# A nanobody against the molybdopterin synthase sulfur carrier subunit

The surface covered by this nanobody on its target, the molybdopterin synthase sulfur carrier subunit, comprised a hydrophobic patch built from strands and adjoining loops, an acidic loop bearing a tyrosine, and a lysine on another loop. The C-terminal tail lay nearby. Every structure and every effect on binding described here was computed, not measured.

Target sequence: MITLLLFAELAERLNTKEMQIDASGKSLKEVKEMVKEQHEGIAHVIDQSMIAVNEEYAEGTEVLKDGDVIAFIPPVSGG

Starting nanobody: DVQLVESGGGLVQPGGSLRLSCAASESIAGAYMMAWYRQGPGEQRELVAVILMKGSTKYADSVKGRFTISRDNAKNMVYLLMSNLRPEDTAVYYCNRDLDSPWGQGTQVTVSS

Predicted starting complex, target first:
């Protein structure tokens, strides 16, 4: 299980600051696409977001393991 | 709610440097991230720099290589070192915790010949 932290517009639009994702062994890019497919109305915000894994900025090829915490950090757009 | 007080702004010539400070009313040691934003005249507030709990940083392309964000958890301070300043850096600069804290009054930075 992976913990996804949400901030700003993402937390507001999804009405939560945190969710659990069954994505151990998947790449960060794959998890990003999974979340985008489940929440098409905010996919563009997710695409513009910086992504951190375990409190460090990360690349899409990083493979996630059980207990990892990822964060989508949206840009401040229109606000 | 955490209170954040920005300081260190001023009038500076192009190419100059300033260091902004952000004093927090509560411990920032547990903050996932601390950030600096800025808002120019008639513009929307934009993200300038972010520093995560473990020290990883990210910058807006417009300031990359010129600005440095840092945090001192023991002093509850966040800093933005700005160098090689340009007129387009003119803005009110705001500190924020976890992209969720109330906005402070900010500190004005003006870069003008």
């Amino acid at each position: 299980m992976i913990t996804l932290l949400l901030f700003a517009e993402l937390a507001e639009r999804l009405n939560t600051k945190e969710m659990q994702i069954d994505a151990s062994g998947k790449s960060l890019k794959e998890v990003k696409e999974m979340v985008k497919e489940q929440h098409e109305g905010i996919a563009h915000v997710i695409d513009q977001s910086m992504i951190a894994v375990n409190e460090e900025y990360a690349e899409g090829t990083e493979v996630l393991k059980d207990g990892d915490v990822i964060a989508f950090i949206p840009p401040v757009s229109g606000g | 709610d955490v209170q954040l007080v920005e300081s260190g702004g001023g009038l500076v010539q192009p190419g100059g440097s300033l260091r902004l400070s952000c004093a927090a009313s509560e411990s920032i040691a547990g903050a996932y991230m601390m950030a600096w934003y800025r808002q120019g005249p008639g513009e929307q507030r934009e993200l300038v720099a972010v520093i995560l709990m473990k020290g990883s940083t990210k910058y807006a392309d417009s300031v990359k290589g010129r600005f440095t964000i840092s945090r001192d958890n023991a002093k509850n301070m966040v800093y933005l070192l700005m160098s090689n300043l340009r007129p387009e850096d003119t803005a009110v600069y705001y500190c924020n915790r976890d992209l969720d804290s109330p906005w402070g009054q900010g500190t004005q930075v003006t870069v003008s010949s």

Residues are numbered sequentially along each chain, without an antibody numbering scheme. All replacements were in the nanobody, whose binding loops are CDR1, CDR2 and CDR3. Each variant was made from, and compared with, the best design so far, called the incumbent.

## CDR1 and CDR2 across the patch and acidic loop

The first variant was Y32L/M33K/V50I. In CDR1, Y32 lay against target L5, F7, E55 and A71, and M33 against target F7 and I73; in CDR2, V50 grazed target M50 and Y57. The combination was predicted to diminish binding greatly. No reliable complex emerged, perhaps because a ring was lost and a charge introduced at a hydrophobic surface.

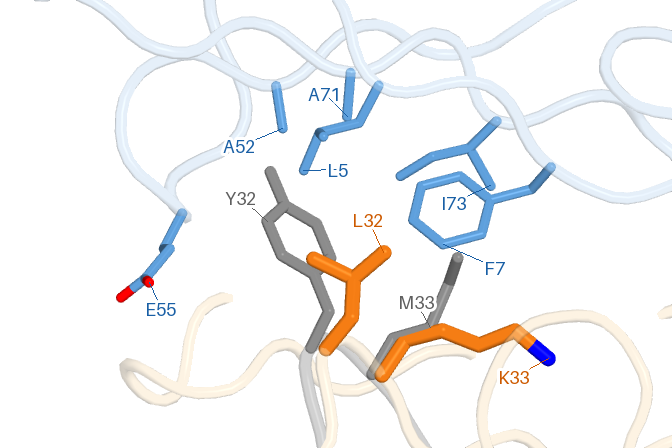
Y32L and M33K, laid onto the earlier design's pose near target L5, F7, E55 and I73, with old side chains gray, new ones orange and target residues blue. In every panel, a dashed line is a polar contact in that particular model; some don't hold up in repeat predictions, and the text doesn't count them.

Y32F/L52R/K54N/T57L removed the Y32 hydroxyl and altered CDR2. There, L52 rested on target E55, E56 and Y57, K54 touched target E55 and hydrogen-bonded to the target N54 backbone, and T57 brushed target Y57. Predicted binding was sharply diminished, and the nanobody could not be placed with confidence. Arginine may have fitted poorly despite the nearby acids, but no replacement was isolated.

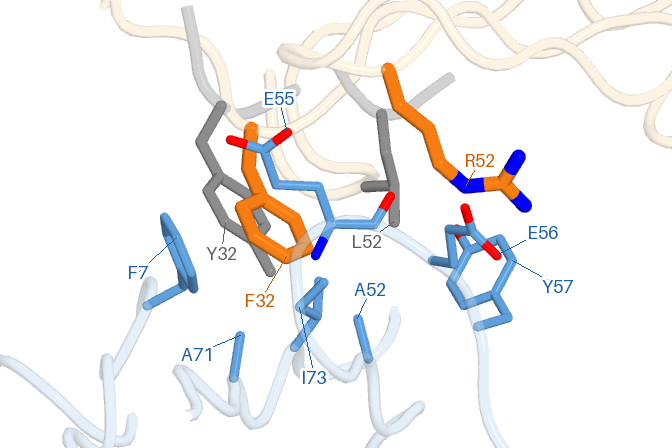
Y32F and L52R beside target F7, E55, E56 and Y57.

Y32E/S56H/L99I/D100E involved all three loops. Besides the contacts of Y32 with the patch, it concerned S56, which touched target Y57 and hydrogen-bonded to its backbone, L99, which met target A8, and D100, which formed a salt bridge with target K17. This variant was predicted to diminish binding. Its placement was uncertain; glutamate plausibly suited neither the hydrophobic patch nor the like charge of target E55.

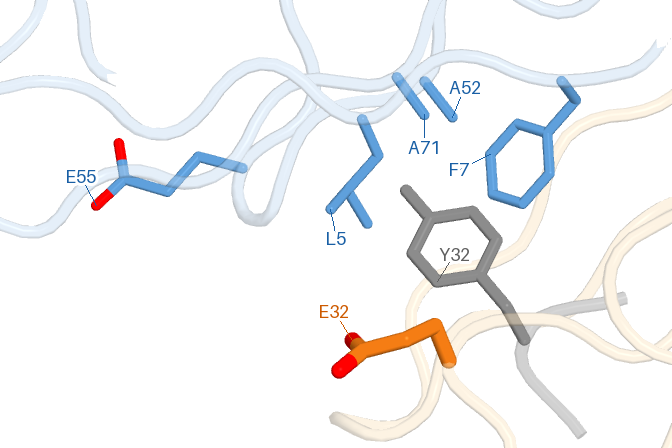
Y32E among target L5, F7, E55 and A71.

M33L/L52Y/S56M/K58I changed the methionine on target F7 and I73 together with three neighbors of target Y57, of which K58 also reached target M50. Computed binding was greatly diminished, with no dependable pose. The larger side chains at binder positions 52 and 56 may have crowded the acidic loop.

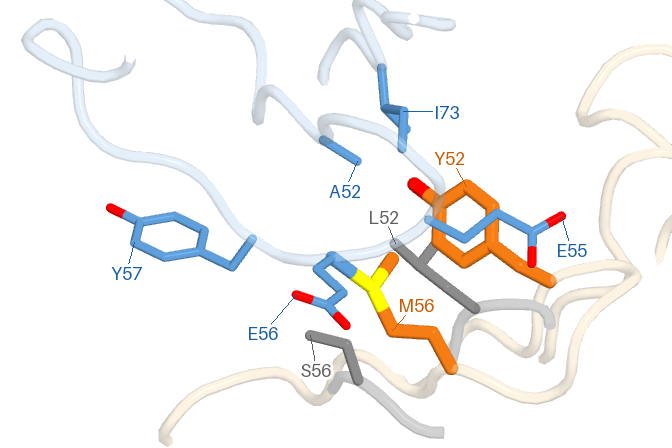
L52Y and S56M beside target E55, E56 and Y57.

## Around target F7

M33F alone put a ring in place of the methionine lying on target F7 and I73. Predicted binding was essentially unchanged. F33 kept both partners, and binder Y32 gained a hydrogen bond to the target E55 backbone, but the starting design remained the incumbent. The site apparently had room for an aromatic group.

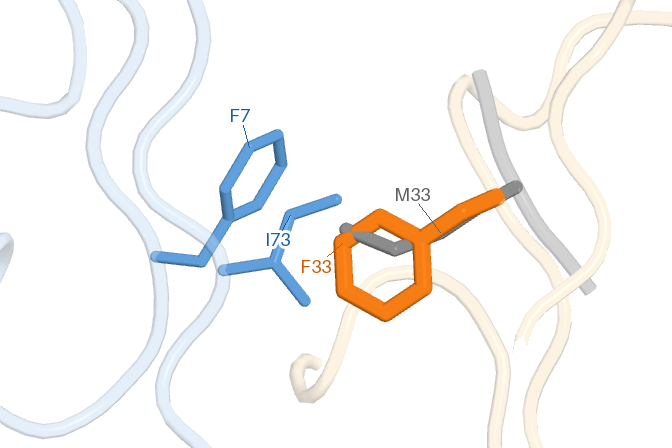
M33F against target F7 and I73.

D98P replaced a CDR3 aspartate that made only glancing contact with target F7. The replacement was predicted to diminish binding, and left no trustworthy pose. So slight a contact hardly explained the loss; proline, which restricts the backbone and lacks an amide hydrogen, may have distorted the loop.

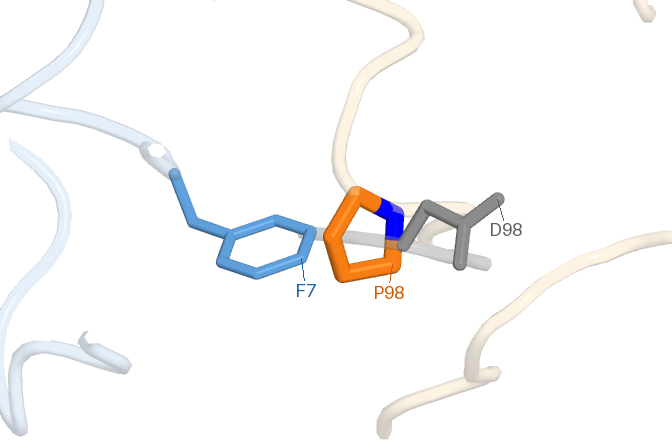
D98P next to target F7.

M33L offered target F7 and I73 a branched side chain in place of flexible methionine. Modelled binding held about level, and the incumbent stayed. Leucine made the same contacts, consistent with a site that accepted several hydrophobic shapes. This also suggested that the earlier loss with M33L/L52Y/S56M/K58I involved its CDR2 replacements.

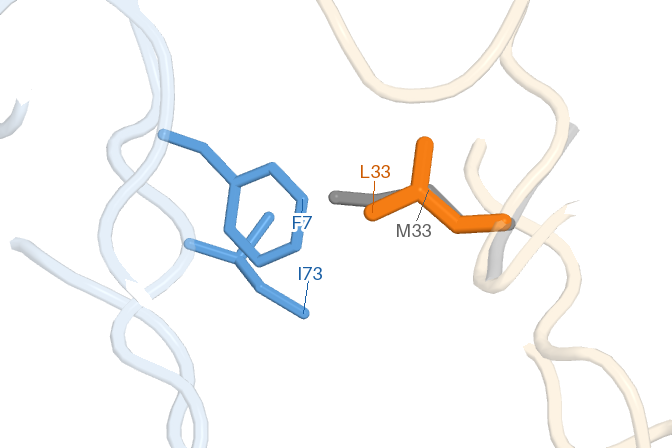
M33L against target F7 and I73.

M33F/D98N/S101E changed two neighbors of target F7, along with a serine that had no persistent target contact. The set was predicted neither to boost nor to diminish binding appreciably, and was not kept. F33 again met target F7 and I73, the hydrogen bond from Y32 to the target E55 backbone reappeared, and N98 settled against target F7. A negative charge at binder position 98 seemed dispensable in this setting.

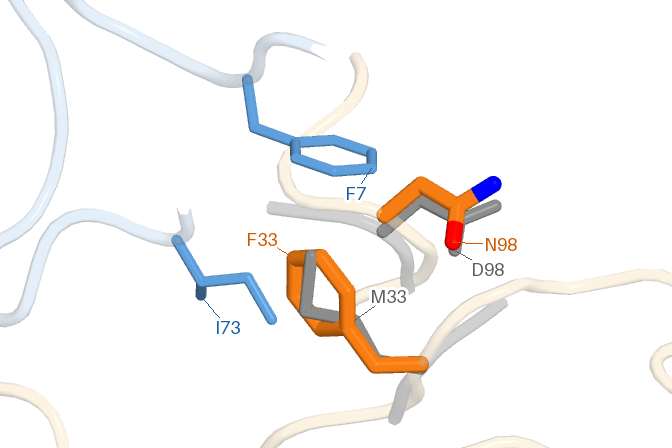
M33F and D98N with target F7 and I73.

## Target E55 and the adjoining patch

Y32L/M33R/M53N replaced both CDR1 residues on the hydrophobic patch and the CDR2 methionine that leaned on target E55. Binding was diminished in the prediction, and the binding geometry was unresolved. As with Y32L/M33K/V50I, a smaller residue at 32 and a charge at 33 probably matched the patch poorly.

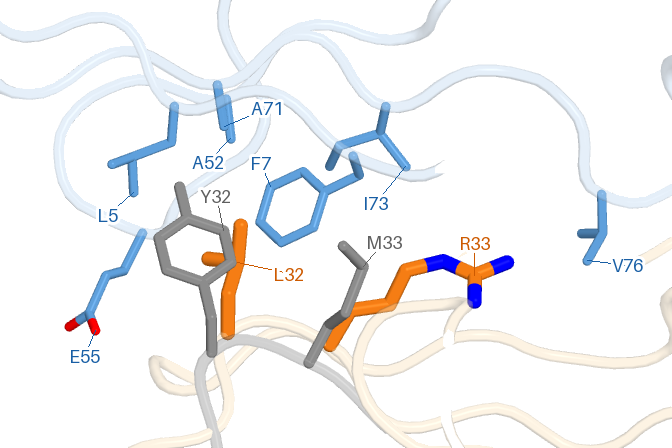
Y32L and M33R near target L5, F7, E55 and I73.

M53R/S56A/T57I lay wholly in CDR2, where M53 touched target E55, S56 hydrogen-bonded to the target Y57 backbone, and T57 skimmed the same tyrosine. The variant was predicted to boost binding and became the incumbent. R53 kept its contact with target E55 and added a salt bridge; A56 rested on target Y57 without the hydrogen bond, and I57 remained peripheral. Binder L52 lost contact with target E56, and K54 lost its bond to target N54. The new charge pair may have outweighed these losses, although it was never tested alone.

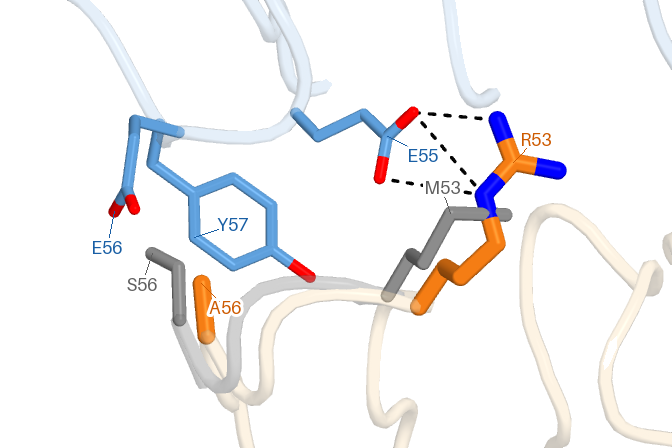
S56A and M53R along target E55, E56 and Y57.

M33F was then made in the new incumbent, again replacing the methionine on target F7 and I73. This time it boosted predicted binding, and it was carried forward. F33 had the same partners, but binder Y32 now reached target I73, and binder L47 and V50 closed onto target M50, while L99 lost a contact with target F7. The ring's benefit apparently depended on the altered CDR2, perhaps through a small shift in how the nanobody sat.

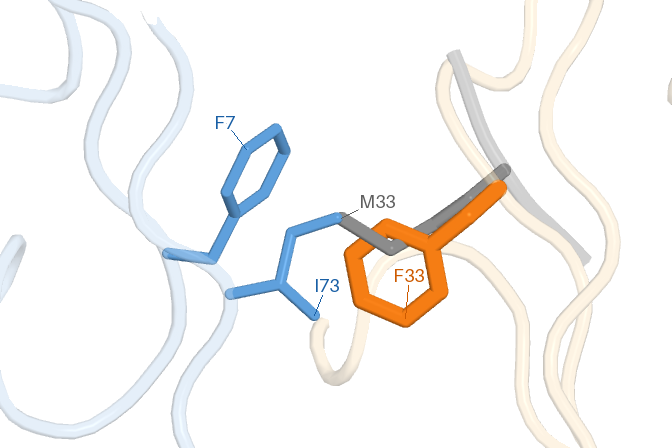
M33F with target F7 and I73.

Y32F/L52I/D100S changed a tyrosine that now covered the patch and hydrogen-bonded to the target E55 backbone, a leucine on target E55 and Y57, and the partner of target K17. It was predicted to diminish binding severely. I52 preserved the leucine's contacts, but F32 lost the hydrogen bond and target I73, and S100 had no lasting partner. The loss of polar interactions was a likely cause.

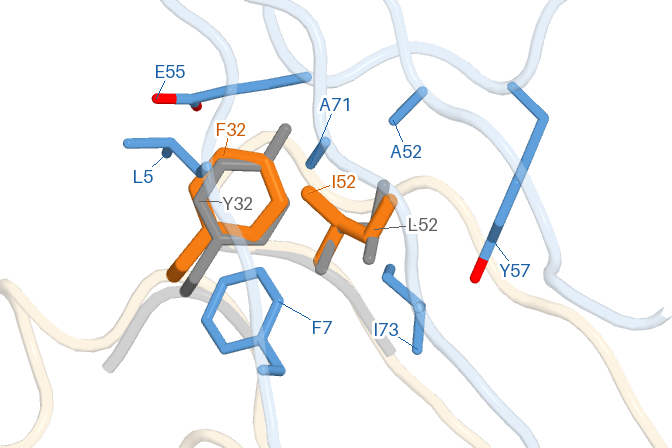
Y32F and L52I among target F7, E55, Y57 and I73.

## The surface at target M50 and Y57

V50P replaced the valine that lay against target M50. On its own, it diminished predicted binding. P50 kept that contact and added a backbone hydrogen bond to target Y57, while binder L47 reached target P75 and Y32 slipped off target I73. These contacts did not readily explain the decline.

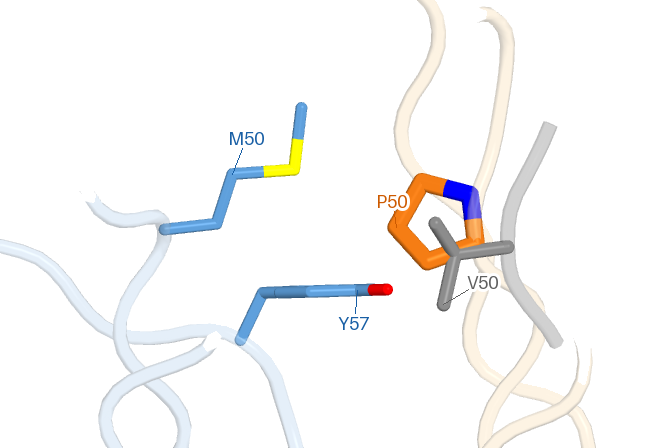
V50P beside target M50 and Y57.

In A56K/K58F/D100Q, the old alanine touched target Y57, the lysine touched target M50 and Y57, and the aspartate paired with target K17. Computed binding was strongly diminished. K56 and F58 retained their predecessors' partners, but Q100 lost the salt bridge, Y32 left target F7 and I73, and L47 left target M50. Framework residues Y37 and R45 gained hydrogen bonds to the target's tail, which apparently could not compensate.

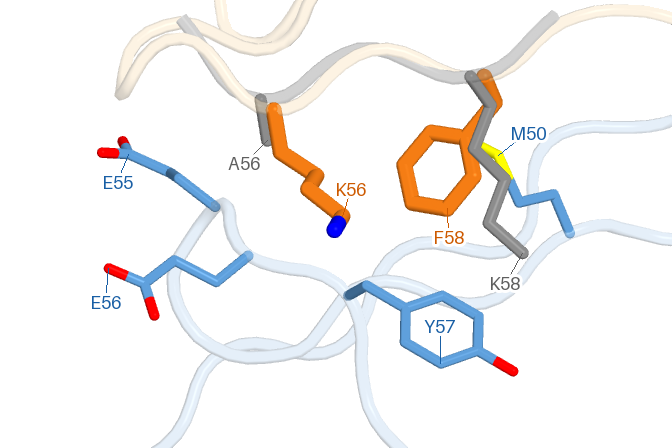
K58F and A56K near target M50, E56 and Y57.

V50I/L52Y/K58Y/L99I altered three CDR2 residues that together covered target M50, E55 and Y57, plus a leucine that by now touched target A8, P74 and V76. The variant was predicted to diminish binding greatly. No credible arrangement was found, so crowding by the bulkier CDR2 side chains remained a conjecture.

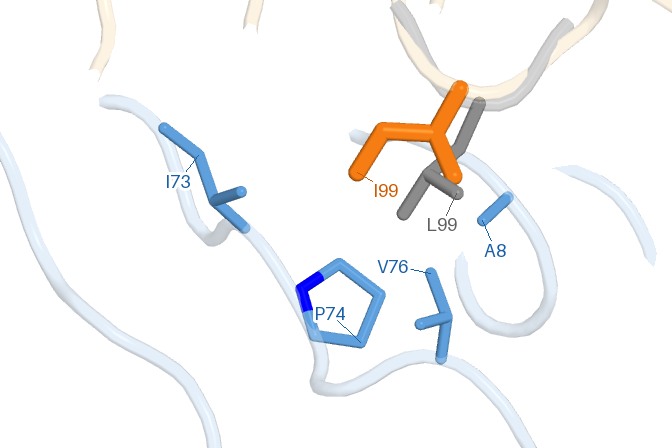
L99I near target A8, P74 and V76.

## CDR3, the patch and the target's tail

D98F placed a ring where the incumbent's aspartate rested on target F7. This single replacement sharply diminished modelled binding. F98 touched target F7 and A8, but binder L99 moved from target P74 and V76 to F7, and Y32 lost target I73. The ring probably rearranged CDR3 at the expense of existing packing.

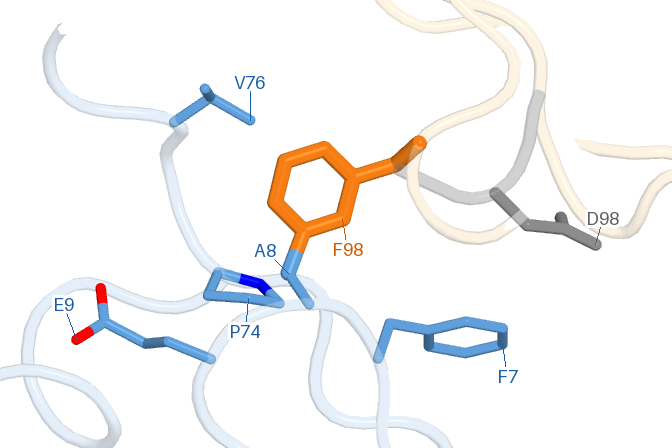
D98F among target F7, A8, P74 and V76.

F33K/I57Y/D98Q/D100E replaced the ring on target F7 and I73, a marginal neighbor of target Y57, and the aspartates at target F7 and K17. Predicted binding was again much diminished, and no pose could be trusted. Lysine on the hydrophobic patch was a plausible cause, in line with earlier charged replacements at 33, though the lengthened CDR3 side chains may have contributed.

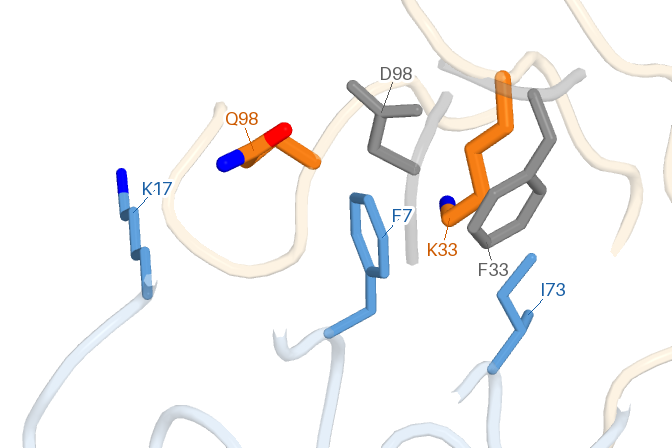
F33K and D98Q with target F7, K17 and I73.

G30D/V50P/K58A/L99G changed a glycine with no stable target contact, the valine on target M50, the lysine on target M50 and Y57, and the leucine on target A8, P74 and V76. Together they were predicted to boost binding, and the variant became the incumbent. D30 stayed unengaged, P50 touched target M50 and again bonded to Y57, and A58 kept the lysine's partners. G99 only grazed target A8 and S77, and Y32 lost target I73. Meanwhile the framework engaged the tail: R45 and L47 formed main-chain hydrogen bonds with target S77 and P75, respectively, and Y37 met target S77. Smaller side chains may have let the tail settle there. No single replacement could be credited, and V50P alone had been unfavorable.

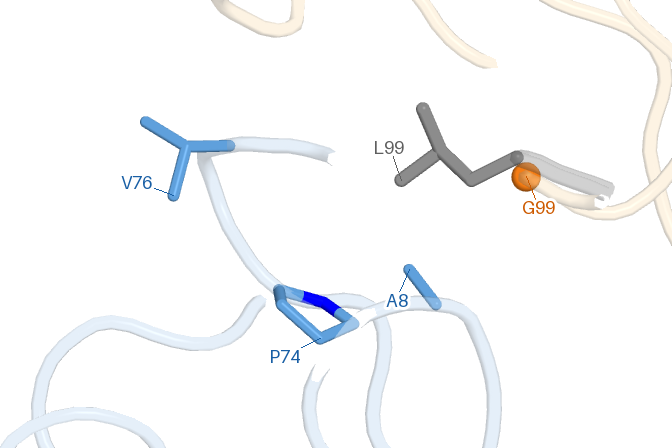
L99G near target A8, P74 and V76.

## The interface as a whole

The best design carried G30D/M33F/V50P/M53R/S56A/T57I/K58A/L99G. Its interface was modelled with confidence, and the replacements were together predicted to boost binding greatly over the start.

Final nanobody: DVQLVESGGGLVQPGGSLRLSCAASESIADAYFMAWYRQGPGEQRELVAPILRKGAIAYADSVKGRFTISRDNAKNMVYLLMSNLRPEDTAVYYCNRDGDSPWGQGTQVTVSS

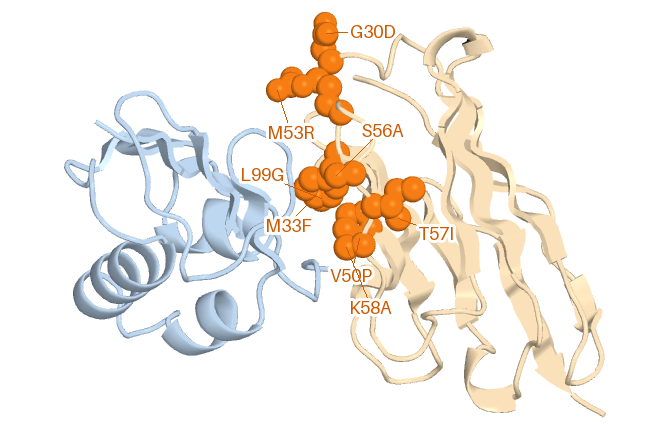
The whole final complex, with the target pale blue, the nanobody pale orange and side chains that differ from the start as orange spheres.

The predictions favored aromatic cover for the hydrophobic patch, with binder Y32 on target L5, F7 and A71, and F33 on target F7 and I73. Along the acidic loop and target M50, they favored leucine at binder position 52, arginine at 53 to pair with target E55, and small residues at 56 and 58. Binder D100 supplied the partner for target K17. Proline at 50 and glycine at 99 were favored as part of a combination in which framework Y37, R45 and L47 held the target's tail, with binder Q44 and W103 also touching it.

The predictions disfavored proline or phenylalanine at binder position 98, and V50P by itself. They also disfavored every variant that put a charge at 33, enlarged 56, put a ring at 58, or replaced Y32, L52 or D100, although those changes always came with others and their individual costs remained uncertain.